The target is a DUF6508 domain-containing protein from Neobacillus.

Target sequence: MNYKKQIDYIPYFANDKTEFCKWISGYPNYDDRLGDFINSIYETDLLKKDYLDDINGKITDKDIIKAIPTSNFELLKSILTYYVRQERFCDGIWAMAAKEKVFLKILYRLREIVGQ

Starting binder sequence: SEERRERYRRRWKRWIRRIREAEERGNDEEVERLLRELLRVVLEEVREDGEEFRRDFLELLFFLRIIMAELGVRLEEWDEIWRELQ

This is the structural model for those sequences.
């Protein structure tokens, strides 16, 4: 299990000056590296089909985000999957997850779990 | 079918854009009205296709629950859809 490619995005998500998305005519024009990060996730085993089962008891985004620092590996994968897949319903979810440091928190926890 | 799944997603995305736009205007009454209308449409879709697209409907319900929580509302239509999917 080698997640170095994903974990190496930590400096990218930690940079407060990064513009993750430009909104053009109501549509998100994502920074290329954010798109690359999302695509890299699809190349791994980090996405869970049954992710909703693991997060069913969490009512709000705040509840989900609060759980990240102490998540075990399976819950962390489900939280990541939730944010990756919600773009299908609303443009801009990935940019929000980047800006609000959700992806950063996920990657910090992933690094702790896998010792990389 | 995959074509029908994509048609559902496009319809939901258009509704959710309208809801987000009302949110940006600070019009909580319009957000709630639009959300109820969407939920009623989704209930009919679930009654027709709920077994085939169960995962897609569950994902949508989780997303909409976040919007409801931000408003501080609980909509009976959401619970009805949830029961239909059980």
């Amino acid at each position: 299990m080698n997640y170095k490619k994903q974990i190496d995005y930590i400096p990218y998500f930690a940079n407060d000056k990064t513009e993750f998305c430009k909104w053009i005519s109501g549509y998100p024009n994502y920074d290329d590296r954010l798109g690359d990060f999302i695509n890299s996730i699809y190349e791994t085993d980090l996405l869970k089909k049954d992710y909703l089962d693991d997060i069913n008891g969490k009512i709000t985004d705040k509840d989900i985000i609060k759980a990240i620092p102490t998540s075990n590996f399976e819950l962390l994968k489900s939280i990541l999957t939730y944010y990756v897949r919600q773009e299908r319903f609303c443009d801009g979810i990935w940019a929000m997850a980047a800006k609000e440091k959700v992806f950063l928190k996920i990657l910090y926890r992933l690094r702790e779990i896998v010792g990389q | 079918s995959e074509e029908r799944r994509e048609r559902y997603r496009r319809r939901w995305k258009r509704w959710i854009r309208r809801i987000r736009e009302a949110e940006e205007r600070g019009n909580d009454e319009e957000v709630e009205r639009l959300l109820r209308e969407l939920l009623r449409v989704v209930l009919e879709e679930v009654r027709e296709d709920g077994e085939e697209f169960r995962r897609d409907f569950l994902e949508l319900l989780f997303f909409l629950r976040i919007i409801m929580a931000e408003l501080g509302v609980r909509l009976e239509e959401w619970d009805e859809i949830w029961r239909e999917l059980q």

All structures and binding effects here are model predictions, and experiments might show something different.

What do R55I and A69L do in the binder's second helix? The design ranks lower than the starting sequence. I55 loses arginine's hydrogen bond to the backbone of target K49, while L69, like alanine, only grazes target I59 and T60. Binder R65 and I66 also lose contacts, so the added hydrophobic bulk appears to buy little.

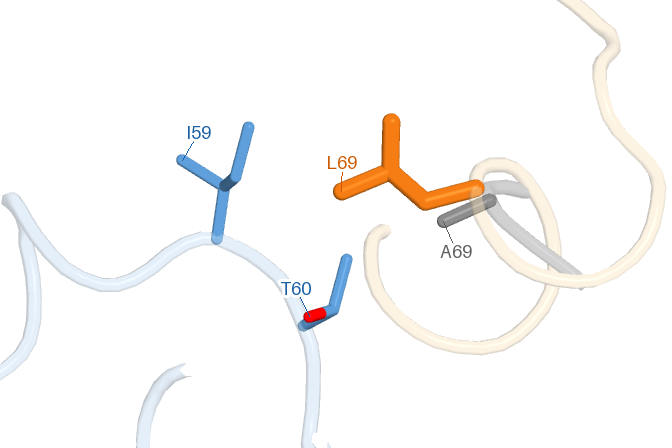
A69L beside target I59 and T60, with the old side chain in gray, the new one in orange and target residues in blue. Here and below, any dashes link polar atoms that lie close in one sampled model; only those that persist from model to model count as bonds in the text.

How does the binder fare with R9E, L60E and R65Y? Predicted affinity falls sharply, and no reliable complex emerges. In the parent sequence, R9 rests against target R88, L60 against F89, and R65 hydrogen-bonds to the backbone of N56 and K58. A charge beside the F89 ring is plausibly costly, though any of the substitutions could contribute.

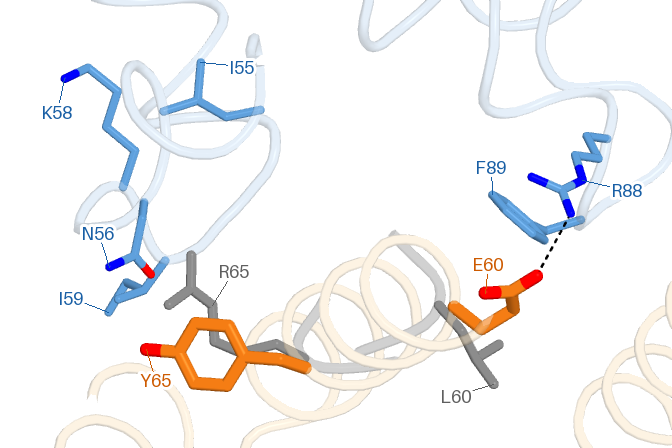
R65Y and L60E with target N56, K58, R88 and F89.

What about R55K with L60Q? This design is a poorer predicted binder. K55 trades the backbone hydrogen bond at target K49 for a salt bridge with D50. Q60 still meets target F89, but binder I16 no longer does, suggesting that a polar neighbor loosens the packing around that ring.

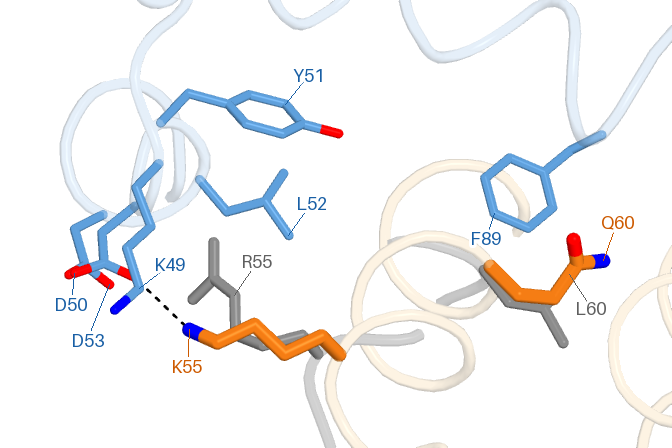
R55K and L60Q with target K49, D50 and F89.

What happens with K13P, F63V and R65K? The design ranks far lower, and its placement on the target is uncertain. K13, in the first helix, normally touches target F89 and pairs with D91, while F63 lies against Q86, F89 and C90. Proline can disrupt a helix, valine offers less surface, and lysine may not reproduce R65's hydrogen bonds.

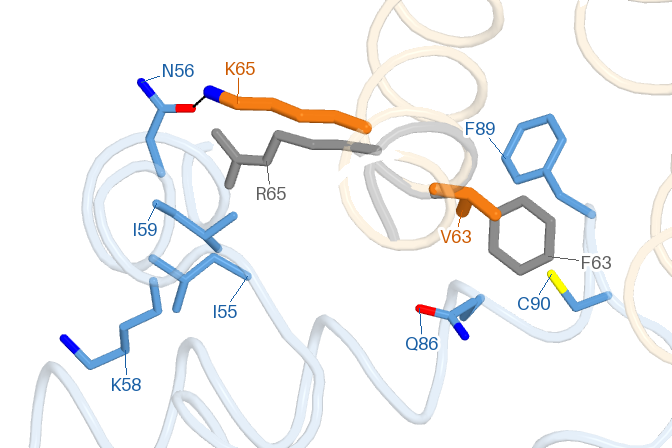
F63V and R65K with target N56, K58, Q86, F89 and C90.

How do K13L and F63Y compare with the parent sequence? They are predicted to weaken binding greatly, leaving no dependable binding position. Leucine cannot form a salt bridge with target D91, and tyrosine brings a hydroxyl to the largely nonpolar contact with target F89 and C90.

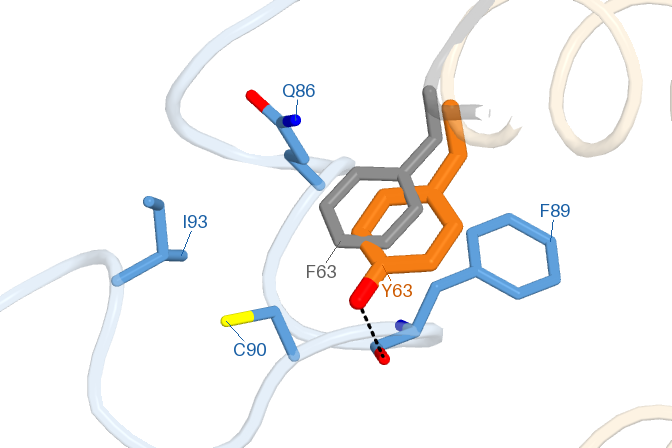
F63Y with target Q86, F89, C90 and I93.

And K13L alongside E59V and F63L? This design is far inferior by the score, with no trustworthy complex. Besides altering K13 and F63, it removes an acid that hydrogen-bonds to target Y51 and forms salt bridges with R85 and R88. Valine can do neither, which may compound the loss.

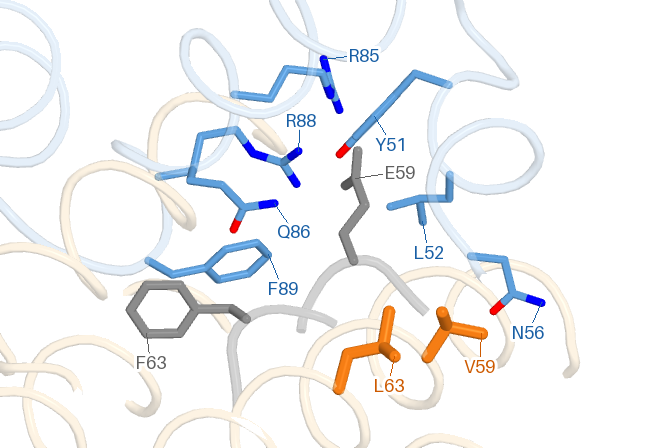
E59V and F63L laid onto the parent's pose, with target Y51, R85, Q86, R88 and F89.

What follows from K13W with F63V? The design ranks much lower and has no convincing fit. Tryptophan offers a large ring near target F89 but no charge for D91, and valine probably leaves part of F63's space empty.

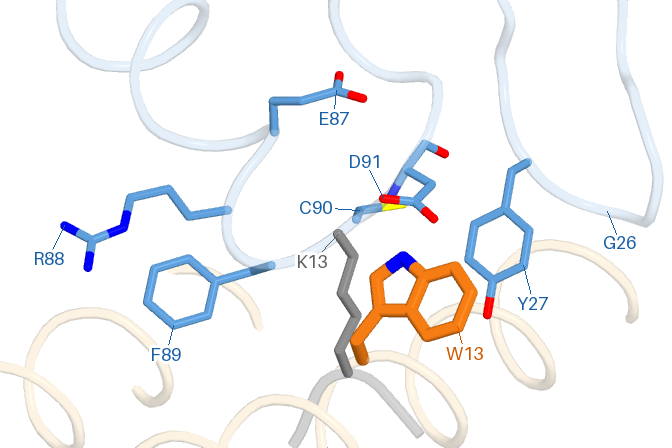
K13W with target F89, C90 and D91.

What is the effect of K13A and R55K? Predicted affinity drops steeply, and the binder's position is unresolved. The earlier R55K design kept a defined complex, so suspicion falls on alanine, which is too short for K13's packing on target F89 and cannot pair with D91.

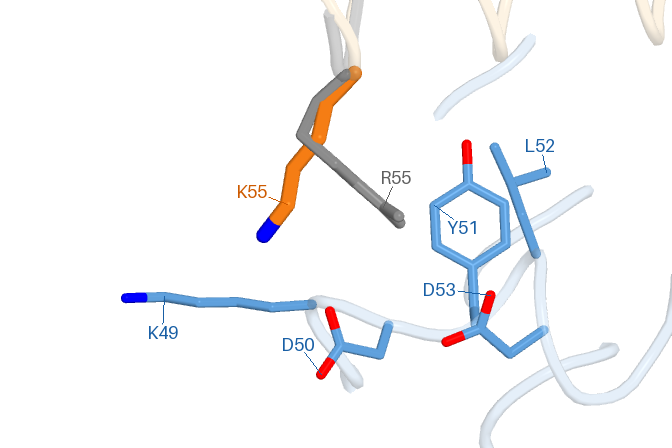
R55K laid onto the parent's pose, with target K49 and D50.

Where do E59M and L60I leave the binder? It ranks far lower, without a credible docked structure. Isoleucine preserves the hydrophobic character beside target F89, whereas methionine cannot replace glutamate's bonds to target Y51, R85 and R88. The missing acid seems the likelier cause.

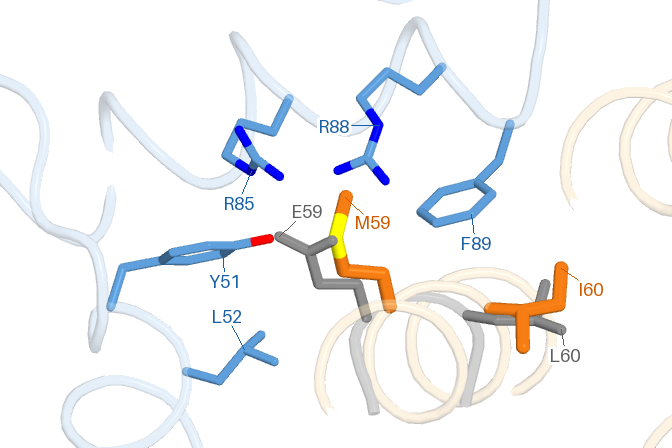
E59M and L60I laid onto the parent's pose, with target Y51, R85, R88 and F89.

What does R9L with L60I bring? This design ranks higher and becomes the parent sequence. R9 placed a positive charge near target R88, while L9 is neutral and nestles against F89. I60 keeps its own F89 contact, and binder R55 now leans on target K49, despite their like charges. Less repulsion at R88 and more cover for F89 could explain the gain, though neither substitution is tested alone.

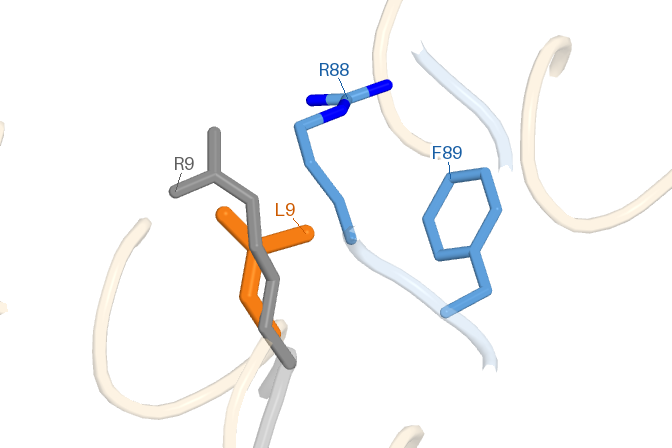
R9L with target R88 and F89.

How does this parent respond to K13D and F63H? The design is a far poorer predicted binder, with no well-defined complex. Aspartate would turn attraction to target D91 into repulsion, and histidine puts a smaller, more polar ring against target Q86 and F89.

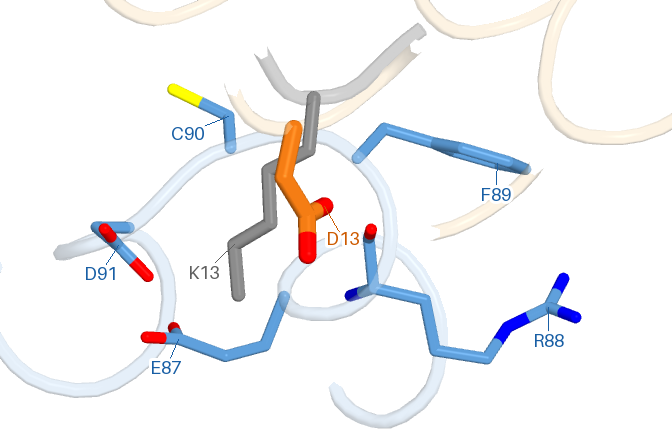
K13D laid onto the parent's pose, with target F89 and D91.

What comes of L58V with F62S? The design ranks much lower. Position 58 only brushes target L52 either way, but F62 spans target L52, I55, N56 and Y82, and serine reaches only L52. Binder R55 also loses its hydrogen bond to K49, and E59 its packing on Y51. Emptying the ring's space is probably the main cost.

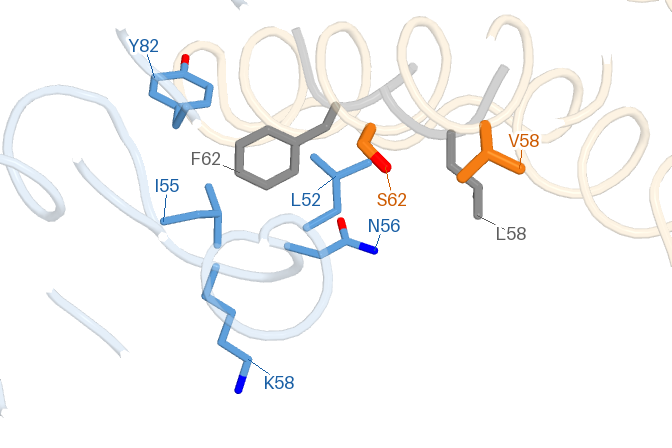
F62S and L58V with target L52, I55, N56 and Y82.

How do R55M, E59D and R65Q perform together? Predicted affinity falls a long way. D59 keeps the bonds to target Y51, R85 and R88, although it no longer reaches L52. M55 still touches target K49 but without a hydrogen bond, and Q65 loses those to N56 and K58. The arginines' grip on the target backbone may therefore matter considerably.

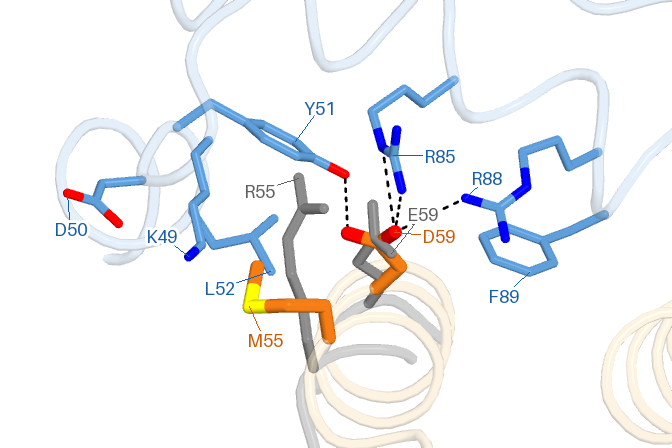
E59D and R55M with target K49, Y51, L52, R85 and R88.

What if E59D is paired with F62R? The design is inferior by the score. D59 again holds its polar partners but gives up packing on target Y51 and L52. R62 keeps target L52 and Y82 and hydrogen-bonds to the K58 backbone, while losing I55 and N56. The new bond apparently cannot offset the thinner packing.

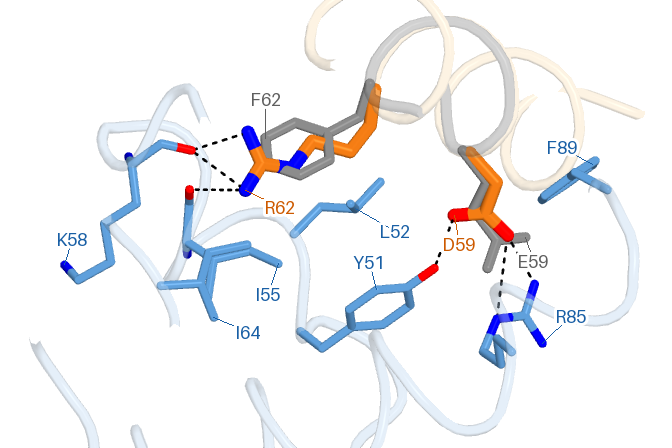
E59D and F62R with target Y51, L52, I55, K58 and R85.

What about K13D with R65W? The pair is predicted to weaken binding severely, and no reliable arrangement is found. D13 would confront target D91 with a like charge, and rigid tryptophan is unlikely to mimic arginine's bonds to the target backbone at N56 and K58.

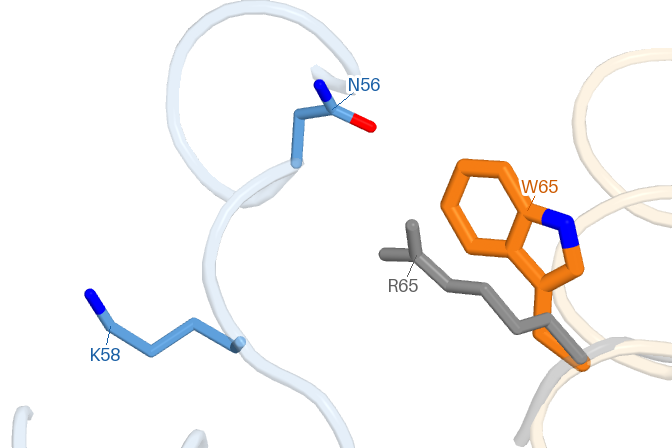
R65W laid onto the parent's pose, with target N56 and K58.

What do W12S, R20V and F63M change? The design ranks far lower, with its docking left uncertain. In the parent sequence, W12 and F63 both press on target F89, and R20 touches C90. Removing both rings probably strips F89 of much of its cover, this time with K13 intact.

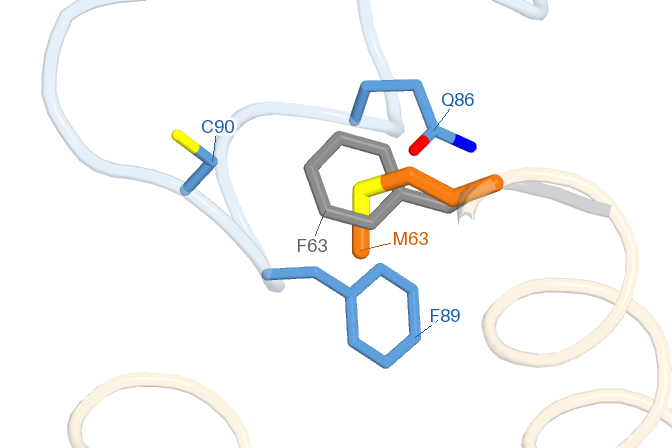
F63M with target Q86, F89 and C90.

How does a design with R17L, F62Q and I66E fare? It is a much poorer predicted binder. L17 loses arginine's hydrogen bonds to target S25 and Y27, and Q62 keeps L52 and Y82 but not I55 or N56. E66 hydrogen-bonds to target Y82 yet sits near the acidic D61, so repulsion may add to the lost contacts.

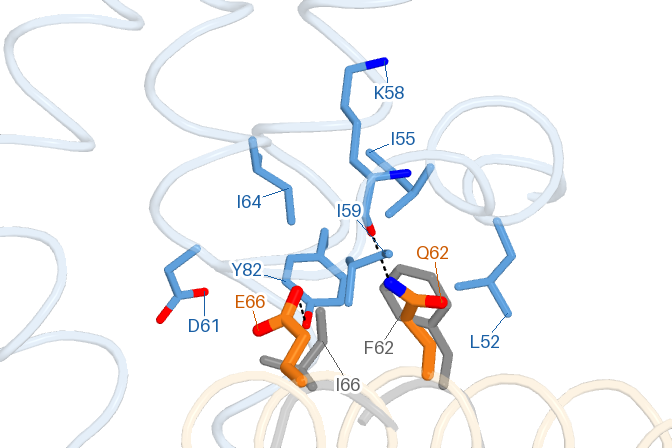
F62Q and I66E with target L52, I55, D61 and Y82.

What is the result of R4K, R5L and L71N? The design ranks far higher and becomes the parent sequence. None of the old residues holds a steady target contact, and of the new ones only L5 even grazes the target, at R88. Elsewhere, binder D56 gains a salt bridge with target R85, L58 settles on L52 and F63 reaches I93, while R17 stops packing on Y27. Less positive charge near R88 may help, but the substituted residues' own contacts do not explain so large a gain.

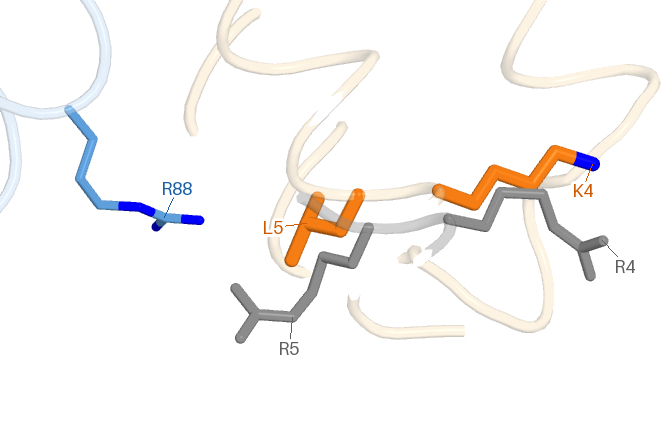
R5L and R4K with target R88.

This design is the best overall and ranks far above the start, with a confidently predicted interface. It carries R4K, R5L, R9L, L60I and L71N.

Final binder sequence: SEEKLERYLRRWKRWIRRIREAEERGNDEEVERLLRELLRVVLEEVREDGEEFRRDFLEILFFLRIIMAENGVRLEEWDEIWRELQ

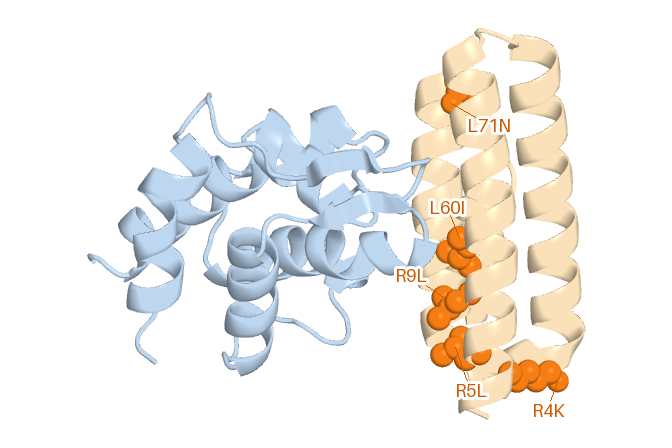
The final complex, with the target in pale blue, the binder in pale orange and side chains that differ from the start as orange spheres.

The predictions favor a hydrophobic cluster around target F89, made of binder L9, W12, I16, I60 and F63, and a phenylalanine at binder position 62 against target L52, I55, N56 and Y82. Around these, they favor acids at binder positions 56 and 59 for target R85 and R88, with glutamate at 59 also bonding to and packing on Y51. Binder K13 and R17 supply positive charge for target D91, and R65 bonds to the target backbone at N56 and K58. Arginine also appears preferable at binder position 55, beside target K49.

The changes to avoid are polar residues at binder position 60, loss of the acid at 59, an acid facing target D91, and replacement of K13, F62 or F63. Every design altering K13 or F63 loses its reliable fit, although each also carries other substitutions. The predicted gains come from designs that preserve these anchors and reduce the binder's positive charge near target R88.